Scientist: A tryptophan in a target loop, with several binder side chains gathered around it, is the landmark of this site. The target is ADP-ribosylation/crystallin J1 from Bacteroidota, possibly just one domain of it.

The target sequence is MKTVQLYRPVGIREYELILESDSTCFPPRLSWQPIFYPVLNQPYAEQIACEWNTLDEFSGYCGIVTQFALSESHYNTYVVQEVGGSIHNELWVPAEELTLFNEHIVGKIEVVKVFLGEKFIMPDSELLTPTLLKFR

The starting 72-residue minibinder is NYKRLLAFAQLEFSWLIEYYGGDENIPEEVRELIEEIEEVVEEMEDADEEEFHDLFMRFRKLYYRLSHYEGY

The predicted pose of the binder on its target:
Amino acid sequence: MKTVQLYRPVGIREYELILESDSTCFPPRLSWQPIFYPVLNQPYAEQIACEWNTLDEFSGYCGIVTQFALSESHYNTYVVQEVGGSIHNELWVPAEELTLFNEHIVGKIEVVKVFLGEKFIMPDSELLTPTLLKFR
Amino acid sequence: NYKRLLAFAQLEFSWLIEYYGGDENIPEEVRELIEEIEEVVEEMEDADEEEFHDLFMRFRKLYYRLSHYEGY
Repeated sequence: MKTVQLYRPVGIREYELILESDSTCFPPRLSWQPIFYPVLNQPYAEQIACEWNTLDEFSGYCGIVTQFALSESHYNTYVVQEVGGSIHNELWVPAEELTLFNEHIVGKIEVVKVFLGEKFIMPDSELLTPTLLKFR
Repeated sequence: NYKRLLAFAQLEFSWLIEYYGGDENIPEEVRELIEEIEEVVEEMEDADEEEFHDLFMRFRKLYYRLSHYEGY
């Protein structure tokens, strides 16, 4: 099966939910979030994680770059959205389609990089700590 | 090209307003973010193509930050 590699920067709480799914699913969007935004380029995801998540209290001052493979057949149902420069490419996945999107993820959602902000405090969580210590 | 991005930003903002509209007890930080998002959307409506992409990225950053106030 052919796959396409995609990325998503997440904060601490979204990553915790991913882990609770055994790293197989992104969590459902909130009712006012009509679009789920995976990105195509690792540098773009790192930019968001490093510049946005590390300064954000609700992210836990922590930016976590996730990487995953999507079946090429499902990937091809979306139009790539260029929203800035050459690395700023993303998909706009309607929230109601996220369940199906998750079913087309091949393998596990992996962490490839973590950025810790100045105000970061290691959470008291057996679930989160191994990954956060590993990528420190 | 940027008109489609503007339409998406306006749609996303309309959902945000529908969700928080009428809730007078939202945290001050959330209210300030929503006001800032509104200001950026208004700027995008008047922006030329060169200005638009920077504004759209700022919209995405503010919207992304706001989504984390609800738990992730």

Colleague: That landmark is target Trp32. All structures and binding changes here are computed, with no laboratory measurement behind them. Each round mutates the best binder so far, the incumbent, and contact partners belong to the target unless I say otherwise.

Scientist: Binder Arg60, in helix 3, lies against Tyr37 and forms a salt bridge with Glu90. What does Arg60→Gln do?

Colleague: Computed binding falls sharply, and no reliable pose emerges. Neutral glutamine cannot make that salt bridge, which probably anchors the helix.

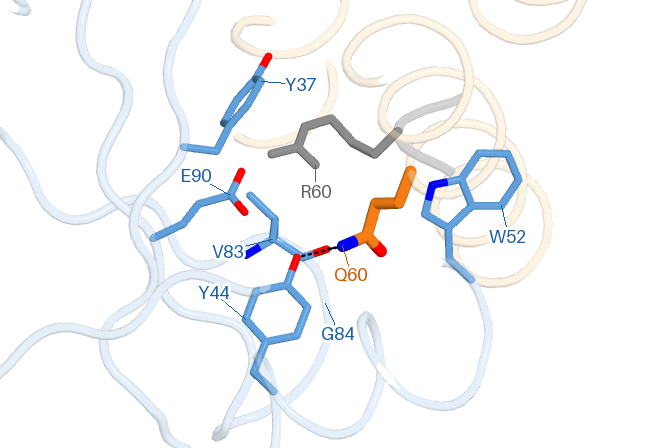
Arg60→Gln near target Tyr37, Trp52 and Glu90, with the old side chain gray, the new one orange and target residues blue. Each close-up shows one of several predicted models, with close polar atoms joined by dashes; a bond that most other predictions lack is treated as absent in the text.

Scientist: Tyr19, in helix 1, rests on Ser31 and Trp32. How about Tyr19→Asn?

Colleague: Predicted binding hardly changes. Asparagine only grazes Ser31 and Pro34, while other contacts come and go. The ring seems dispensable, perhaps because other binder residues still cover Trp32. We keep tyrosine.

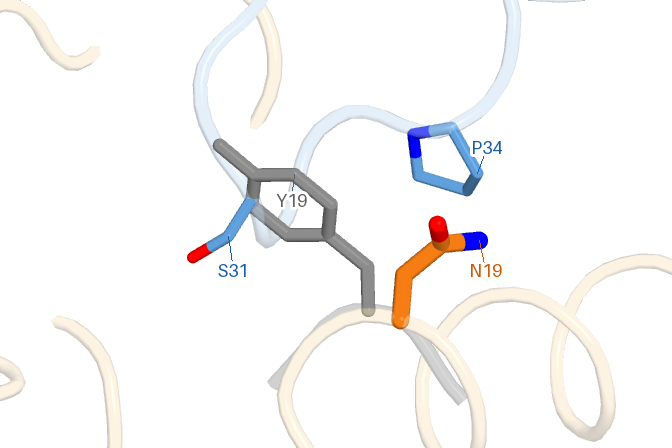
Tyr19→Asn beside target Ser31 and Pro34, with the old binder overlaid on the new pose.

Scientist: Glu70, in the binder's tail, just brushes Leu30. And Glu70→Asp?

Colleague: It comes out level in the prediction, so glutamate stays. Aspartate settles against Leu30 and keeps the charge, suggesting that length matters little here.

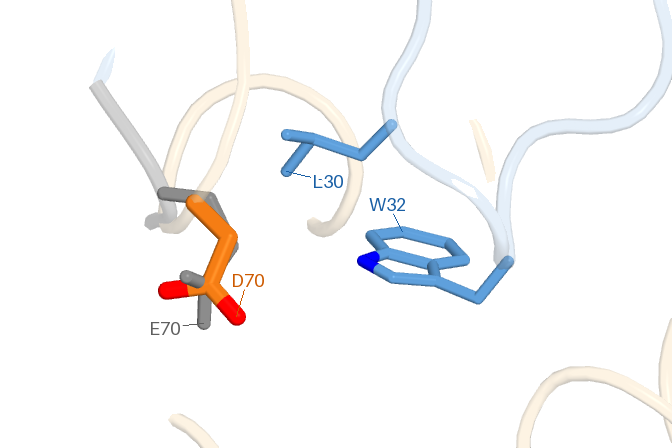
Glu70→Asp near target Leu30 and Trp32.

Scientist: What if Arg60, with its Tyr37 and Glu90 contacts, is changed by Arg60→Ser?

Colleague: That is predicted to destabilize the complex severely, leaving the pose uncertain. Serine, like glutamine, lacks arginine's charge and reach, and both may be needed.

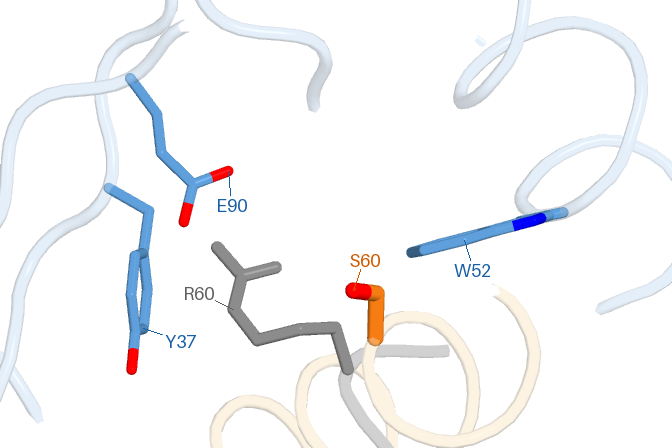
Arg60→Ser overlaid on the earlier pose, with target Tyr37, Trp52 and Glu90.

Scientist: Its neighbor Lys61 leans on Trp52. What happens with Lys61→Leu?

Colleague: The modelled interaction gets much weaker, with no dependable placement of the binder. A long, positive side chain can lie along an aromatic face, which branched, neutral leucine may imitate poorly.

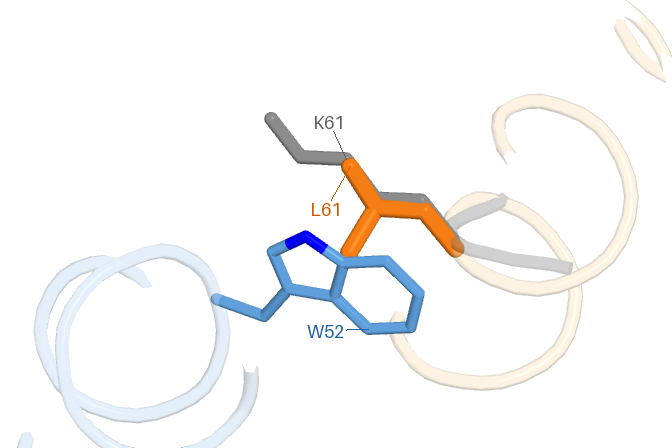
Lys61→Leu overlaid on the earlier pose, with target Trp52.

Scientist: Leu5, in helix 1, nestles against Val83 and Trp92. What about Leu5→Met?

Colleague: It comes out behind in the prediction. Methionine is also hydrophobic, so leucine's compact shape may matter, but the pose is too uncertain to tell.

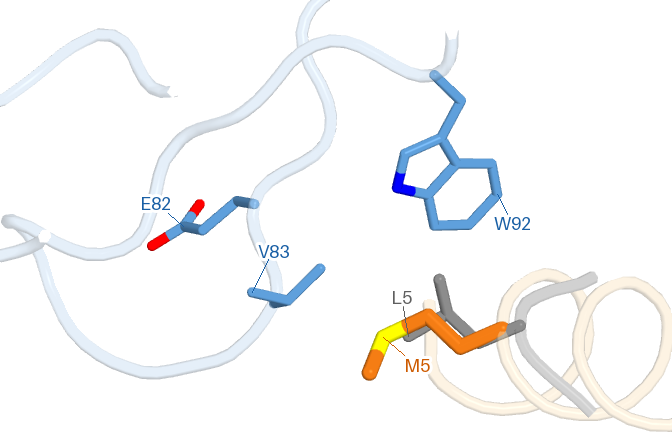
Leu5→Met near target Glu82, Val83 and Trp92.

Scientist: Glu12, along the same helix, touches Pro34 and hydrogen-bonds to Tyr37. Does Glu12→Gln matter?

Colleague: Computed binding holds steady, and the incumbent stands. Glutamine loses the Pro34 contact but keeps the hydrogen bond, which apparently needs no charge.

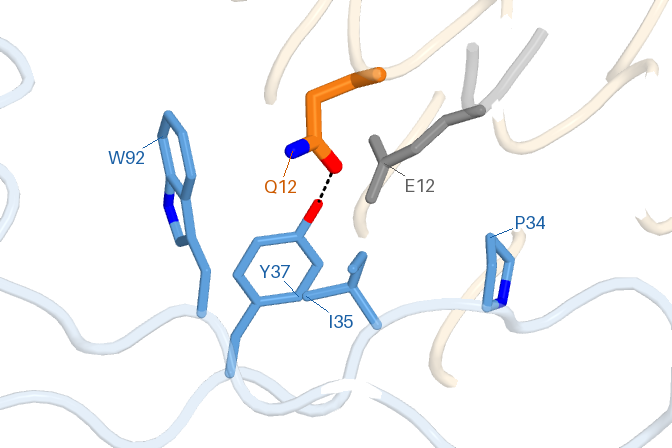
Glu12→Gln among target Pro34, Ile35, Tyr37 and Trp92.

Scientist: Phe8, one turn earlier, packs against Ile35 and Trp92. And Phe8→Tyr?

Colleague: The modelled interaction is about as strong as before. The ring keeps both partners and the hydroxyl seems to add nothing, while binder Arg4 loses its hydrogen bond to Gln81. Phenylalanine remains.

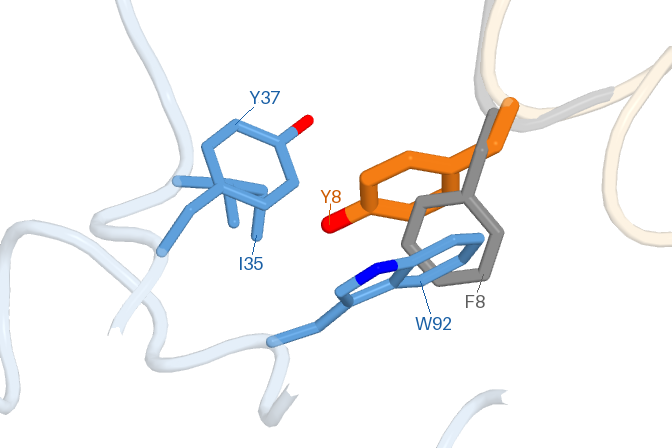
Phe8→Tyr beside target Ile35, Tyr37 and Trp92.

Scientist: His68, late in helix 3, contacts Phe58 and hydrogen-bonds to Asp56 and Ser59. What comes of His68→Asn?

Colleague: It is predicted to improve binding and joins the incumbent. Asparagine keeps Phe58 and Ser59 but drops the Asp56 bond, and binder Trp15 now meets Trp32. The smaller polar group may let the binder seat more closely.

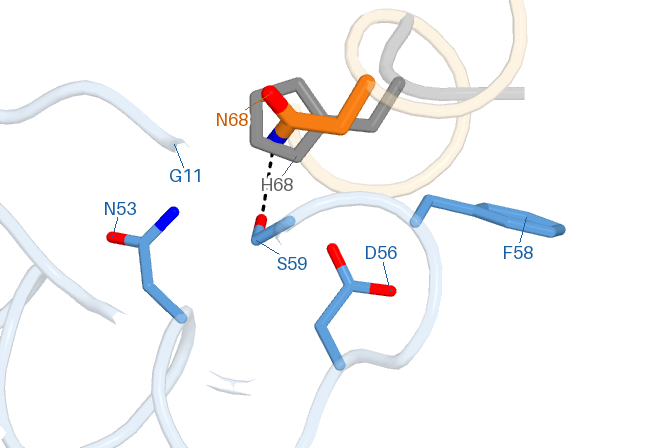
His68→Asn near target Asp56, Phe58 and Ser59.

Scientist: With Asn68 touching Phe58 and bonded to Ser59, what does Asn68→Gln do?

Colleague: Computed binding goes down. Glutamine still touches Phe58 but trades Ser59 for hydrogen bonds to Glu14 and the Gly11 backbone. Binder Trp15 and Ser67 both leave Trp32, so the extra length may disturb nearby packing. Asparagine stays.

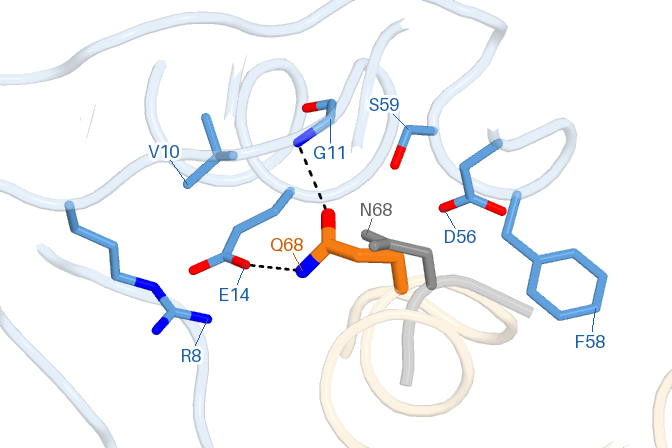
Asn68→Gln among target Gly11, Glu14, Phe58 and Ser59.

Scientist: In the incumbent, Glu70 rests on Leu30. How does Glu70→Gln fare?

Colleague: It is predicted to impair binding. Glutamine moves to Arg13 and Glu14, and binder Trp15, Tyr63 and Ser67 each lose an interaction with Trp32. Since aspartate is tolerated, negative charge may help position the tail.

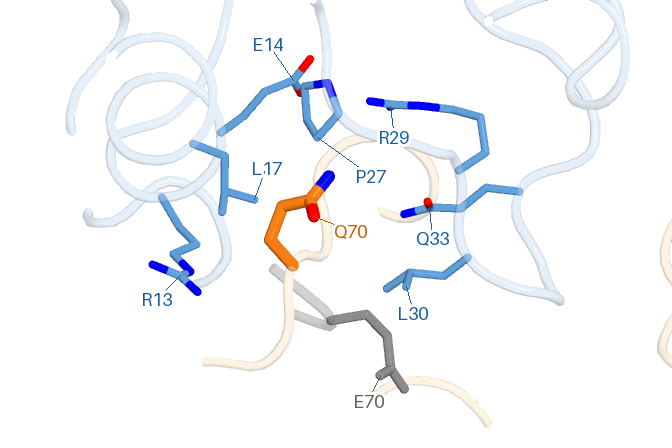
Glu70→Gln near target Arg13, Glu14 and Leu30.

Scientist: Binder Met57, in helix 3, packs against Tyr44 and Trp52. What about Met57→Trp?

Colleague: The modelled interaction gets stronger, and the mutation is carried forward. Tryptophan keeps both partners and adds Gln47 and His88, so its broad ring probably fills this aromatic patch better. Elsewhere, binder Glu29 reaches Phe58, and binder Tyr63 loses its hydrogen bond to the Trp32 backbone.

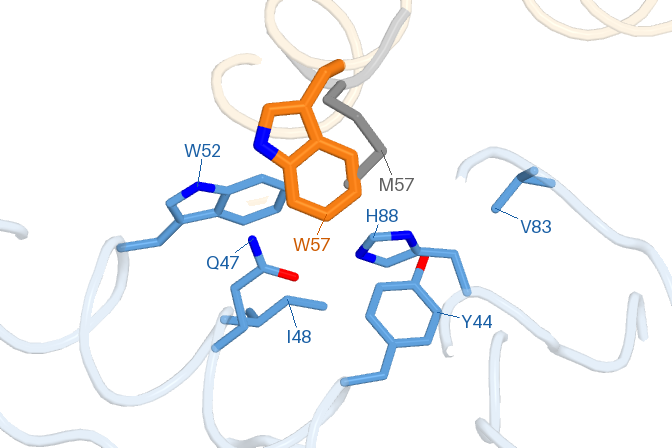
Met57→Trp among target Tyr44, Gln47, Trp52 and His88.

Scientist: Tyr72, at the tip of the binder's tail, contacts Leu17, Pro27 and Leu30. And Tyr72→Gln?

Colleague: It comes out far behind in the prediction. Glutamine scarcely reaches Arg13, the binder shifts, and its Leu5, Phe8 and Trp15 each lose a partner despite some new contacts elsewhere. The ring likely pins the tail to that nonpolar patch.

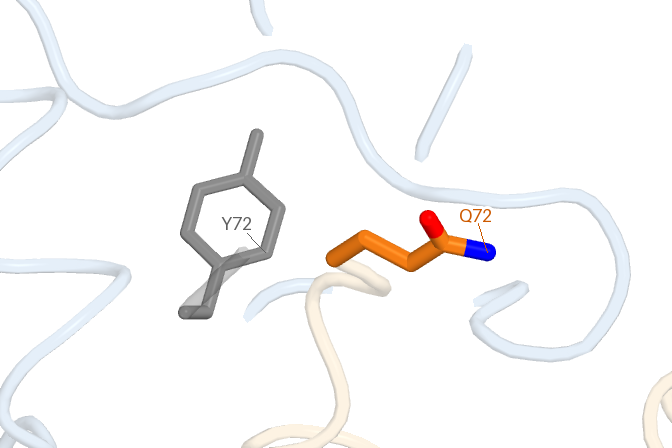
Tyr72→Gln, with the old binder overlaid on the new pose.

Scientist: Leu11, in helix 1, has no consistent target partner. What does Leu11→Tyr do?

Colleague: That is predicted to stabilize the complex, so it enters the incumbent. Tyrosine reaches Pro34, plausibly because aromatic rings pack well against proline. Binder Tyr72 also gains Pro28 and Arg29.

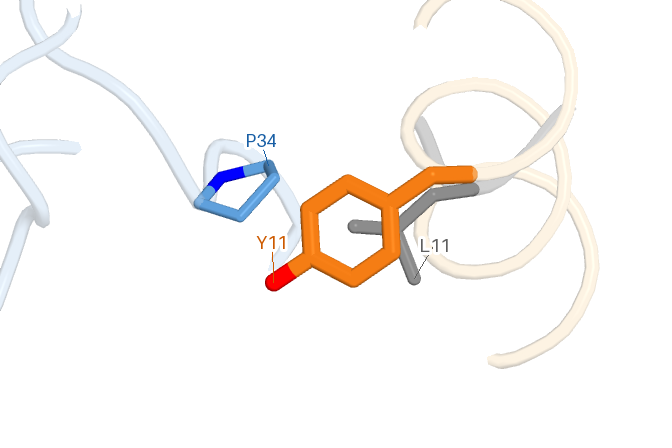
Leu11→Tyr beside target Pro34.

Scientist: Lys61 still lies on Trp52. How about Lys61→Arg?

Colleague: Computed binding is essentially unchanged, so lysine stays. Arginine keeps the Trp52 contact. Set against leucine, this suggests that either long, positive side chain will serve.

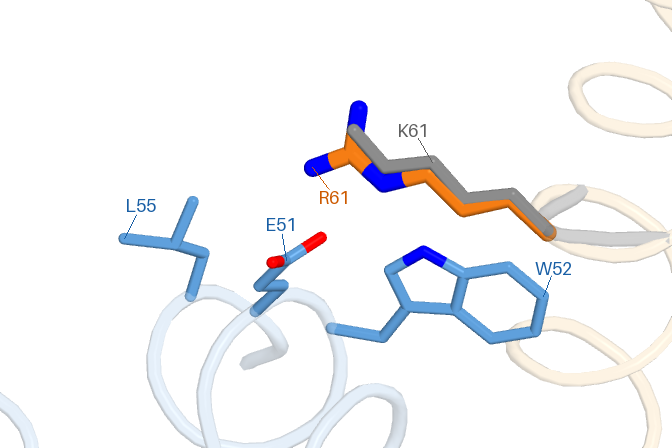
Lys61→Arg near target Glu51, Trp52 and Leu55.

Scientist: His53, in helix 3, makes no lasting target contact. And His53→Tyr?

Colleague: The prediction is roughly a tie, and histidine remains. Tyrosine only skims Val83 and Gly84, probably too lightly to help, while binder Glu70 loses Leu30 and binder Tyr72 loses Pro27.

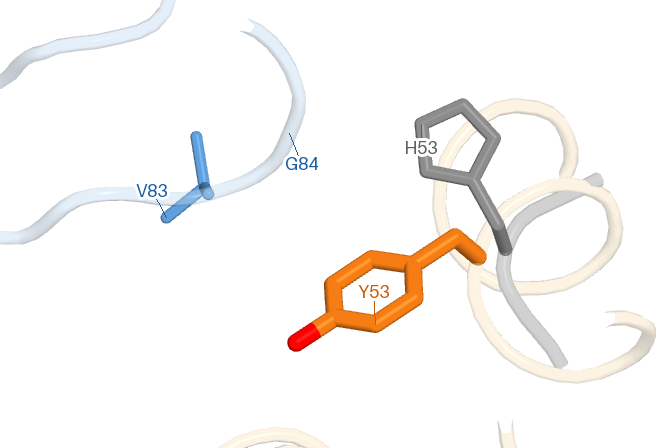
His53→Tyr near target Val83 and Gly84.

Scientist: Which design is best overall?

Colleague: The one carrying His68→Asn, Met57→Trp and Leu11→Tyr. It comes out far ahead of the start in the prediction, with a confidently modelled interface.

Its sequence is NYKRLLAFAQYEFSWLIEYYGGDENIPEEVRELIEEIEEVVEEMEDADEEEFHDLFWRFRKLYYRLSNYEGY

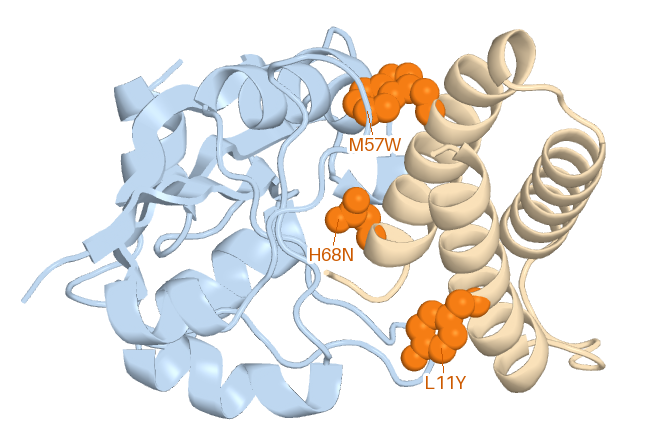
The final complex, with the target pale blue, the binder pale orange and side chains that differ from the start as orange spheres.

Scientist: So what does this target want from a binder?

Colleague: Along helix 3, the predictions favor tryptophan at 57 against Tyr44 and Trp52, arginine at 60 for Glu90, lysine or arginine at 61 over Trp52, and a short amide at 68 for Ser59. In the tail they favor an acid at 70 and tyrosine at 72. Helix 1 does best with leucine at 5 against Trp92 and tyrosine at 11 against Pro34, while positions 8, 12 and 19 tolerate the changes tried.

Binder Trp15, Leu16, Tyr20, Tyr63 and Leu66 surround Trp32, and binder Tyr64 hydrogen-bonds to Asn53 and the Pro9 backbone, though no round tests them. The predictions argue most strongly against removing the positive side chains at 60 and 61 or the ring at 72, and also against methionine at 5 and glutamine at 68 or 70.